# Mutating a nanobody against a bacterial DUF4242 protein

The target is a bacterial DUF4242 domain-containing protein. Its binding site combines proline-containing loops, neighbouring strand residues and helical surfaces that mix hydrophobic and charged side chains.

Target sequence: MPRFIIERNIPQAGDWSDEEADDVTAKSEEVLANLPDVQWQLSYVVDDKLYCVYDAPDAESVNEHARRGGFPADKVSEVRRIIDPTSGGR

Starting nanobody (VHH): QWQLVESGGGLVQAGGSLRLSCTASGFTSITYLTAWYRQTAGNEREWVAFILGGGFTKYAKSVKGRFTISRDNAKNTVYLQMNSLKPEDTAVYYCATKAREPGEIDDYYYWGQGTPVTVSS

Modelled complex:
């Protein structure tokens, strides 16, 4: 299944309280309950931006989650390859 | 076509209140994020508050407890209720909304023209 990274520009996201982060999480899970082909892996929250990682059939499915949840999707990128310290050769 | 119109600005004495409105036309229904910014001459725009399409809100520390952002989906309007106004709240207030053009995969920002607010001592 393809993987996508979604950038969401949200002012002051890095200053979220635990309660605010929980509220955002709950809204996302509520929407995902009706989108079985869209799988949320994780989100990185930085100062004014989220980097969200989803597995989905296509970018349109990722955008449908954003539309139903009322989440911005400033840039949607399909992951073409994953590399890590173990992928290098000798 | 998307258009944003701010209204409700004006002159008010310190301690007073104003309600700003940001009305969207073009019939894209619920937007993904609507935010208020403000700007004084010679400075960058300062973020004030936002509301997500799902109803989550957040405020800059300088206005928390005094300003309230809300949305009326039937009118395609986002409000900024500004209470206990101070002279330092004097600025031009802009609304900005994220929406997606047909056929695009990324959101696009739309900005209003601004509504001036003056708070006198």
């Amino acid at each position: 299944m393809p993987r996508f990274i979604i950038e969401r520009n949200i002012p002051q996201a890095g200053d979220w309280s635990d309660e605010e982060a929980d509220d955002v999480t709950a809204k996302s899970e509520e929407v995902l309950a009706n989108l079985p082909d869209v799988q949320w892996q994780l989100s990185y929250v930085v100062d004014d931006k989220l980097y969200c990682v989803y597995d989905a059939p296509d970018a349109e499915s990722v955008n449908e989650h954003a539309r139903r949840g009322g989440f911005p999707a400033d840039k949607v990128s399909e992951v073409r390859r994953i590399i890590d310290p173990t992928s290098g050769g000798r | 076509q998307w258009q944003l119109v701010e209204s409700g600005g004006g002159l008010v004495q310190a301690g007073g209140s104003l309600r700003l409105s940001c009305t969207a036309s073009g019939f894209t229904s619920i937007t993904y994020l609507t935010a208020w910014y403000r700007q004084t001459a010679g400075n960058e725009r300062e973020w004030v508050a936002f509301i997500l399409g799902g109803g989550f809100t957040k405020y800059a520390k300088s206005v928390k407890g005094r300003f309230t952002i809300s949305r009326d989906n039937a009118k395609n309007t986002v409000y900024l209720q500004m209470n206990s106004l101070k002279p330092e709240d004097t600025a031009v207030y802009y609304c900005a909304t994220k929406a997606r053009e047909p056929g695009e995969i990324d959101d696009y920002y739309y900005w209003g023209q601004g509504t001036p607010v003056t708070v006198s001592s």

Residues are numbered sequentially along each chain, not by an antibody scheme. The nanobody's CDR1 lies against target Ala66 to Pro72, CDR2 reaches from target Ile10 to Val24, and CDR3 runs along target Ala73 to Val76.

All structures and binding changes described here are computational predictions, not experimental observations. Each candidate is built from and compared with the best design so far, called the template.

## Y32G/K58R

In the binder, Tyr32 of CDR1 rests on target Ala66, Arg67 and Gly70 to Pro72. Lys58 of CDR2 touches target Gln12, Asp15 and Trp16 and forms a salt bridge with Glu20. With glycine and arginine in their places, the candidate ranks far worse. It has no reliable pose, and neither mutation can be blamed individually.

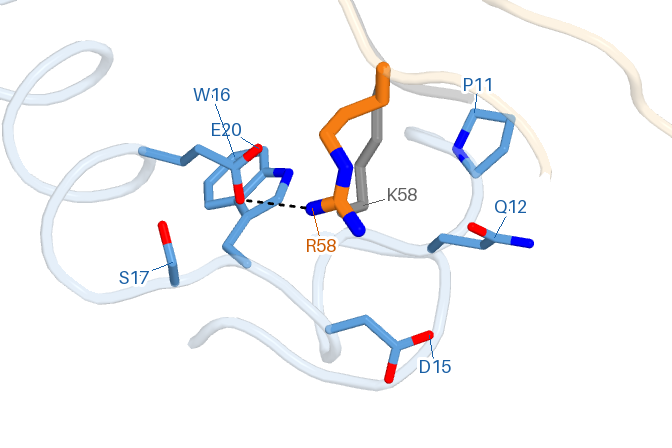
K58R near target Trp16 and Glu20, with the old side chain gray, the new one orange and target residues blue. The close-ups each come from a single predicted structure, whose polar contacts are dashed; the text counts only contacts that most of the models share.

## Y32E/D106Y

Binder Tyr32 now becomes glutamate, while tyrosine replaces CDR3 Asp106, which contacts target Asp74 and hydrogen-bonds to the Val76 backbone. Predicted affinity is far lower. No dependable structure emerges, although a charge beside nonpolar target Phe71 and Pro72, or the lost hydrogen bond, could be costly.

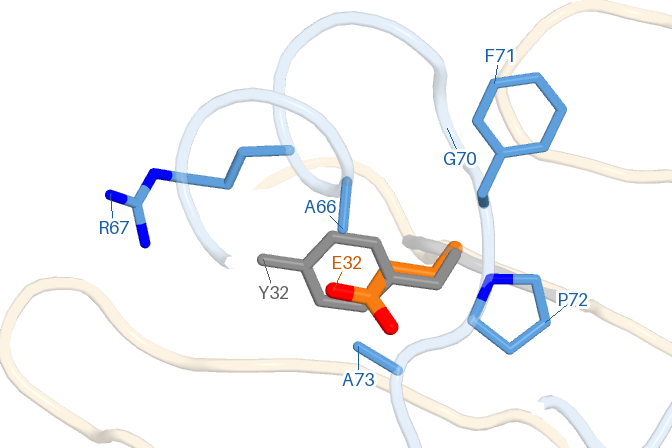
Y32E beside target Arg67, Phe71 and Pro72.

## F56Y/K58Y

Tyrosines replace two CDR2 residues: Phe56, which lies against target Trp16, Glu20 and Val24, and the salt-bridging Lys58. The pair is predicted to be strongly deleterious. The binder cannot be placed with confidence, so the added hydroxyls and the missing charge are all suspects.

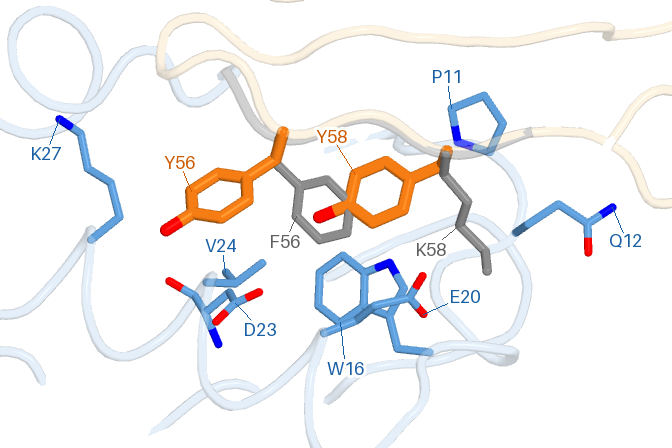
F56Y/K58Y laid onto the template's pose, near target Trp16, Glu20 and Val24.

## G54Y

Gly54 in CDR2, which only grazes target Lys27, Gly69 and Gly70, becomes tyrosine. This candidate is expected to be a much stronger binder and becomes the template. The ring settles against target Lys27, Gly69 and Phe71, and binder Phe56 gains contact with target Asp23. Tyrosine probably covers surface that glycine leaves exposed.

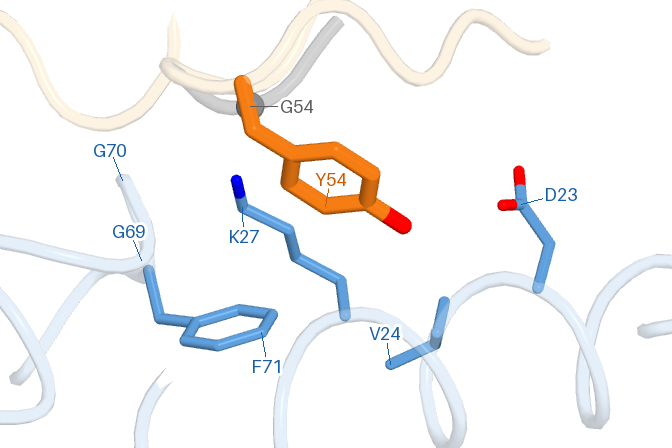
G54Y among target Lys27, Gly69 and Phe71.

## F56Y

This mutation adds a hydroxyl to binder Phe56, now surrounded by target Trp16, Glu20, Asp23 and Val24. It is predicted to diminish binding sharply. No trustworthy pose shows why, but the site may lack room for the extra polar group.

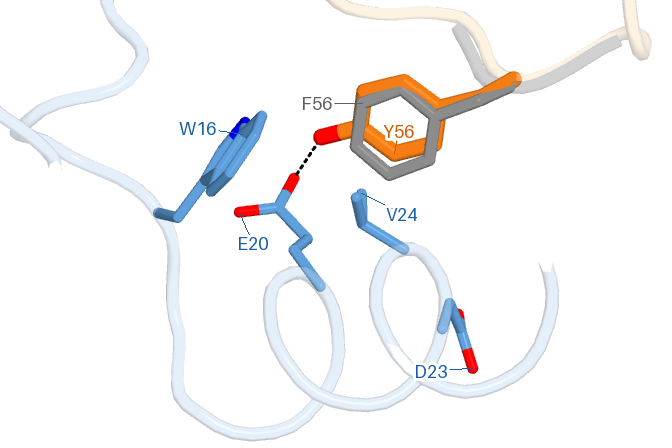
F56Y with target Trp16, Glu20, Asp23 and Val24.

## I30T

Threonine replaces CDR1 Ile30, which leans on target Arg67. The change is predicted to be neutral and is not kept. Threonine scarcely reaches the arginine, suggesting that this contact contributes little.

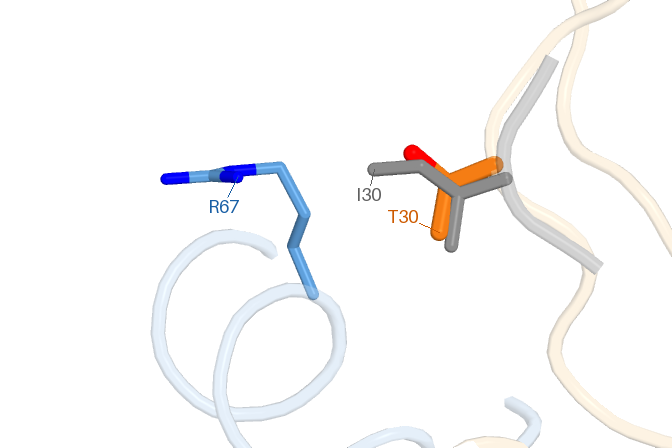
I30T next to target Arg67.

## F56V

Binder Phe56 trades its ring, set between target Trp16 and the helix bearing Val24, for valine. The candidate ranks far worse. Its pose is uncertain, but hydrophobicity alone seems insufficient, perhaps because a short, branched side chain cannot span the patch.

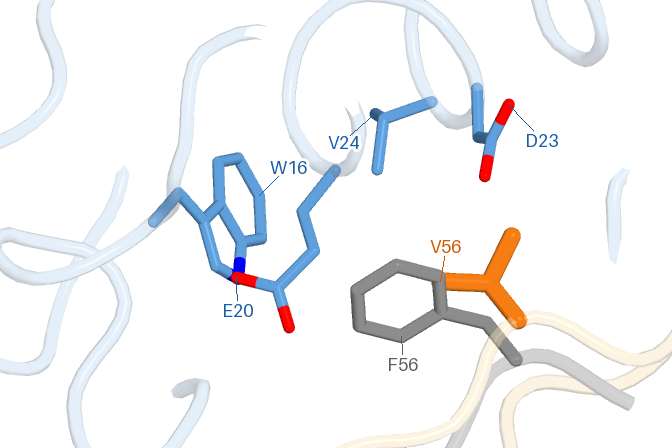
F56V facing target Trp16 and Val24.

## Y54F/K58R

Binder Tyr54, against target Lys27, Gly69 and Phe71, loses its hydroxyl, and arginine replaces Lys58, the partner of target Trp16 and Glu20. Predicted affinity is much lower. Phe54 exchanges target Gly69 for Val24, Arg58 retains the salt bridge, and binder Phe56 loses target Asp23. These modest shifts do not explain so large a drop.

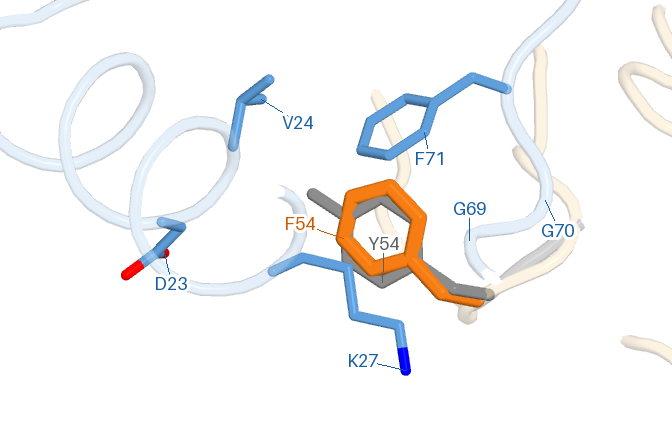
Y54F near target Val24, Lys27 and Phe71.

## I30T/Y54F

The same hydroxyl removal is paired with threonine at binder position 30, beside target Arg67. A weaker binder is expected. Thr30 only brushes that arginine, Phe54 contacts target Val24, Lys27, Gly69 and Phe71, and binder Leu52 gains target Pro72. Since I30T alone is neutral, the hydroxyl probably matters, and the steeper fall with Y54F/K58R suggests a separate cost for arginine.

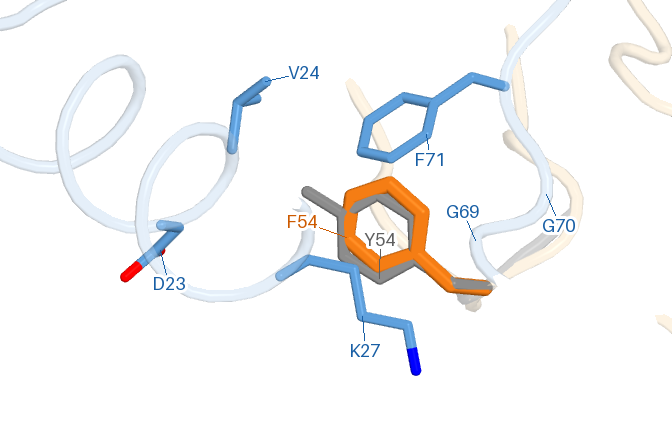
Y54F with target Asp23, Lys27 and Gly69.

## Y32S/F50Y

Serine replaces binder Tyr32, which spans target Ala66 to Pro72, and tyrosine replaces CDR2 Phe50, which sits on target Ile10 and Pro11. Together they are predicted to boost binding, and both enter the template.

Ser32 still touches target Phe71 and Pro72, while Tyr50 keeps the ring contacts and adds a hydrogen bond to target Trp16. Binder Tyr54 now hydrogen-bonds to target Asp23, and binder Ile30 leaves target Arg67. The new polar bonds may outweigh the lost packing, though neither mutation is tested alone.

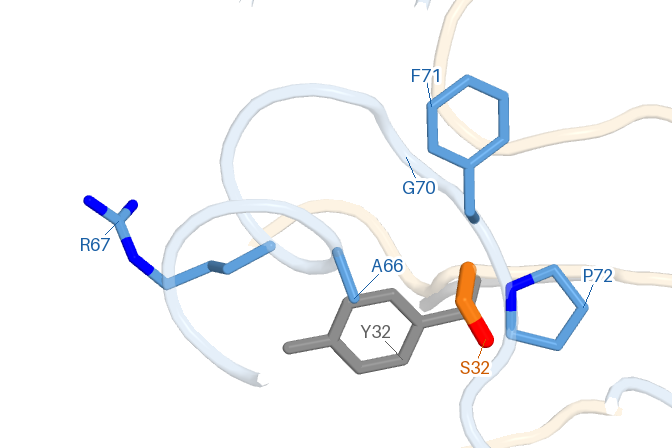
Y32S beside target Arg67, Phe71 and Pro72.

## F56N/D107V

Binder Phe56, on the target's Trp16 patch, becomes asparagine. Valine replaces CDR3 Asp107, which hydrogen-bonds to the backbone of target Ala73 but lies near the like-charged Asp74. The combination ranks far worse. Both new residues make only glancing contact, and the hydrogen bonds from binder Tyr54 to target Asp23 and binder Ile105 to target Asn63 disappear. Both loops appear to loosen.

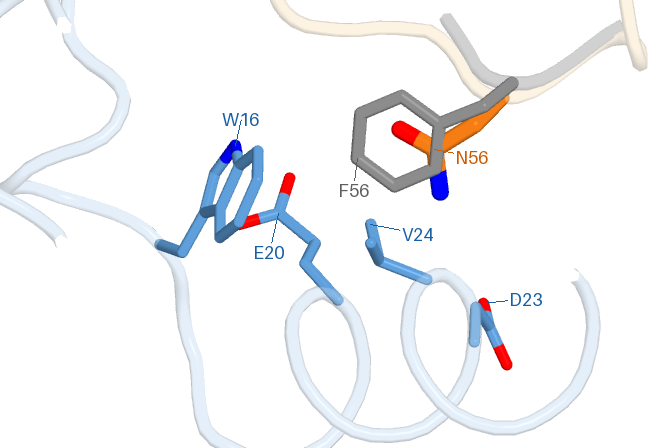
F56N near target Trp16, Glu20 and Asp23.

## D107E/Y109L

Binder Asp107, bonded to target Ala73, lengthens to glutamate, and leucine replaces CDR3 Tyr109, which has no stable target contact. The pair is predicted to be beneficial and is carried forward. Glu107 preserves the hydrogen bonds without the close approach to target Asp74, and binder Leu33 and Leu52 gain target Pro72. Reduced charge repulsion is a plausible reason, although Leu109, also out of contact, could act indirectly.

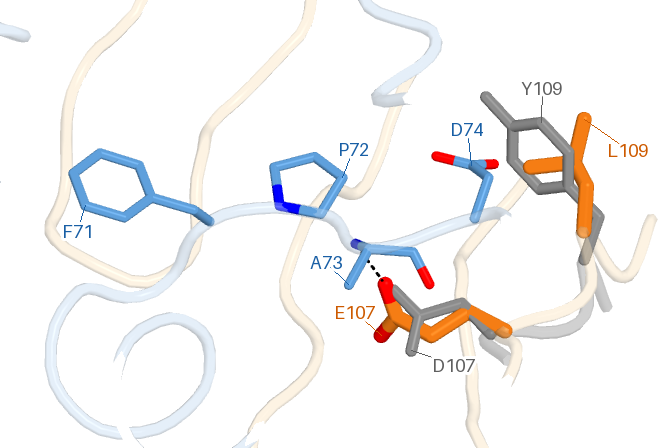
D107E/Y109L with target Pro72, Ala73 and Asp74.

## Y50I/E107I

Isoleucine replaces both binder Tyr50, which engages target Ile10, Pro11 and Trp16, and binder Glu107, which holds target Ala73. The candidate is expected to be a far weaker binder. No convincing pose is found, but isoleucine's inability to form side-chain hydrogen bonds may matter at either position.

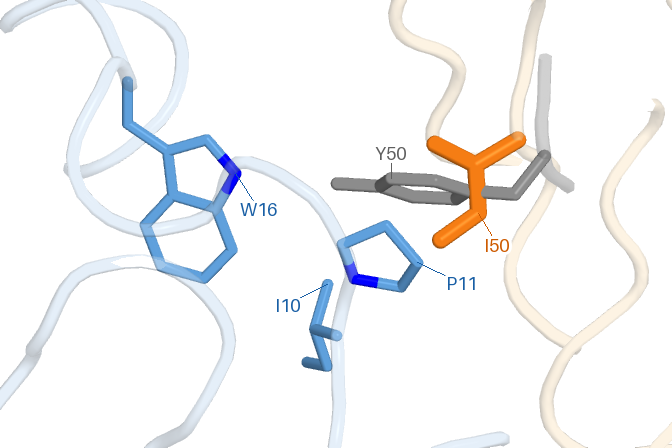
Y50I beside target Ile10, Pro11 and Trp16.

## Y54Q/F56N

Amides replace two binder rings: Tyr54, which bonds to target Asp23 and touches Lys27, Gly69 and Phe71, and Phe56, which covers the adjoining Trp16 patch. Predicted affinity falls steeply. Gln54 retains only target Lys27 and Phe71, and Asn56 skims target Asp23 and Val24. Smaller polar groups apparently cannot reproduce the broad aromatic packing.

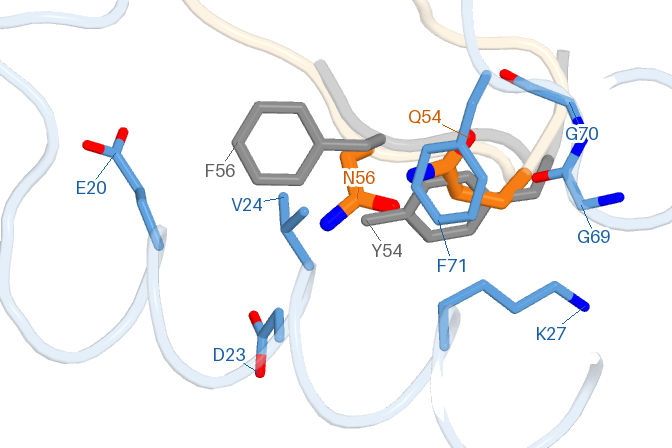
Y54Q/F56N among target Asp23, Val24, Lys27 and Phe71.

## Y50F/G53H

Binder Tyr50 gives up the hydroxyl bonded to target Trp16, and histidine replaces CDR2 Gly53, whose backbone hydrogen-bonds to that of target Gly70. This candidate ranks worse. Phe50 stays on target Ile10 and Pro11, and His53 touches target Gly70, but both hydrogen bonds vanish and binder Leu52, Tyr54 and Phe56 lose some packing. Either mutation could contribute.

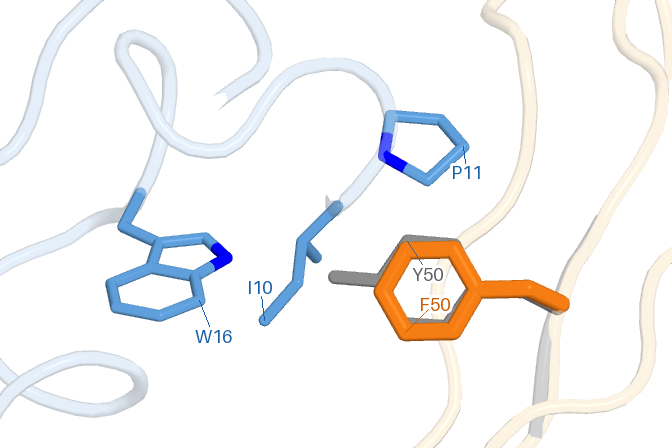
Y50F near target Ile10, Pro11 and Trp16.

## D106P

Proline replaces binder Asp106, which lies along target Asp74 and Lys75 and bonds to the Val76 backbone. The mutation is predicted to be deleterious. Pro106 hardly meets target Ala73 and Asp74, and binder Ile105 trades its backbone hydrogen bond to target Asn63 for simple contact. The missing carboxylate is a likely cause, perhaps compounded by proline's rigidity.

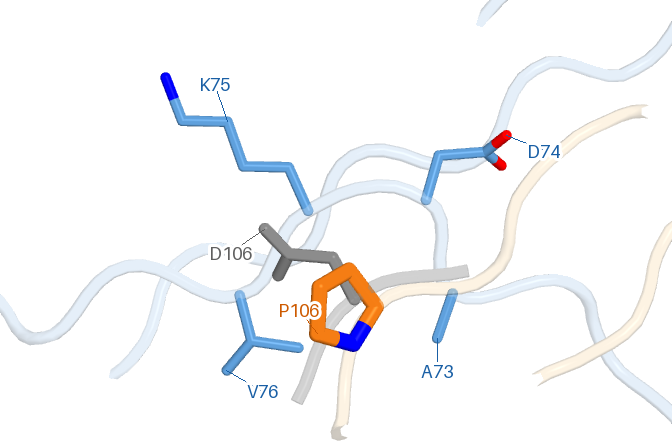
D106P alongside target Asp74, Lys75 and Val76.

## G53L

Binder Gly53, the backbone partner of target Gly70, becomes leucine. The candidate ranks far worse. Leucine touches Gly70, but the hydrogen bond is lost, as is the contact between binder Tyr54 and target Gly69. The histidine candidate shows the same losses, suggesting that a bulky side chain here displaces the loop.

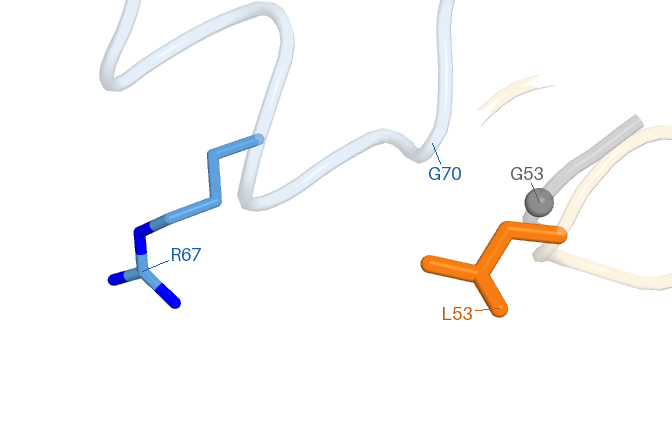
G53L near target Arg67 and Gly70.

## Y50S/D106Q

Serine replaces binder Tyr50, on target Ile10, Pro11 and Trp16, and glutamine replaces binder Asp106, on target Asp74 to Val76. These changes are predicted to diminish binding. Ser50 makes no lasting contact, Gln106 merely grazes target Asp74, and binder Ile105 loses target Ala59 and Asn63. New contacts from binder Leu52 to target Ile10 and binder Lys58 to target Asp15 apparently do not compensate.

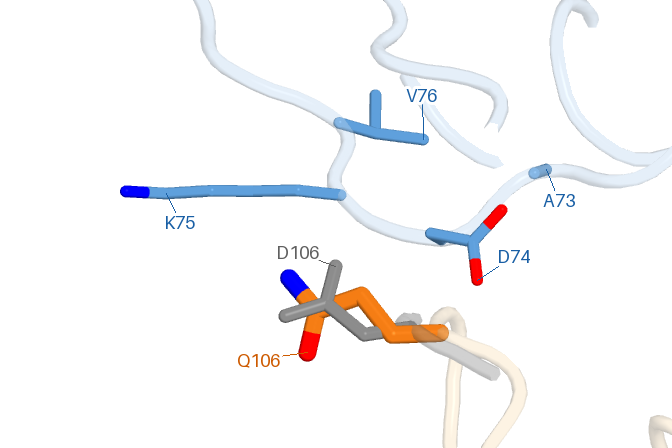
D106Q beside target Asp74, Lys75 and Val76.

## The final design and what the target favors

The best design carries Y32S/F50Y/G54Y/D107E/Y109L. It ranks far better than the starting nanobody, and its interface is predicted with confidence.

Final sequence: QWQLVESGGGLVQAGGSLRLSCTASGFTSITSLTAWYRQTAGNEREWVAYILGYGFTKYAKSVKGRFTISRDNAKNTVYLQMNSLKPEDTAVYYCATKAREPGEIDEYLYWGQGTPVTVSS

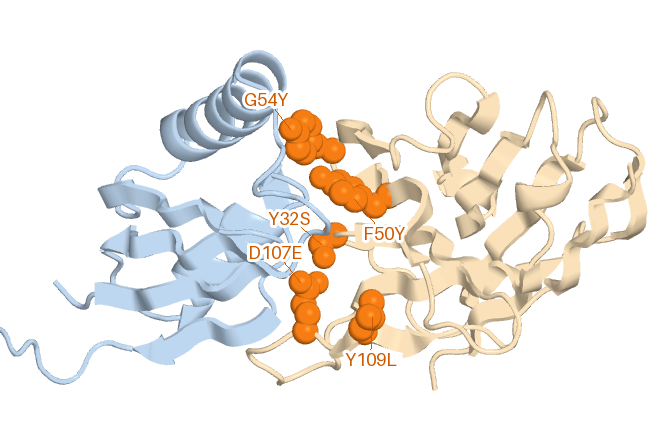
The final complex, with the target pale blue, the binder pale orange and mutated side chains as orange spheres.

The predictions favor an aromatic CDR2. Binder Tyr54, the clearest single gain, covers target Lys27 and Phe71 and bonds to Asp23. Binder Phe56 fits between target Trp16 and Val24, and binder Tyr50 combines packing on target Ile10 and Pro11 with a hydrogen bond to Trp16. Glycine at binder position 53 permits backbone pairing with target Gly70, and lysine at 58 pairs with target Glu20.

In CDR3, the favored contacts are mainly polar: Asp106 and Glu107 engage the target backbone, while Lys98, never varied, forms a salt bridge with target Asp74. In CDR1, position 30 appears to matter little, and serine is accommodated at 32, at least alongside Tyr50.

The predictions disfavor bulk at binder position 53, a hydroxyl or a smaller side chain at 56, and proline at 106. On the less direct evidence of paired mutations, they also disfavor replacing Tyr50, Tyr54 or Lys58, or placing a branched hydrophobic residue at 107.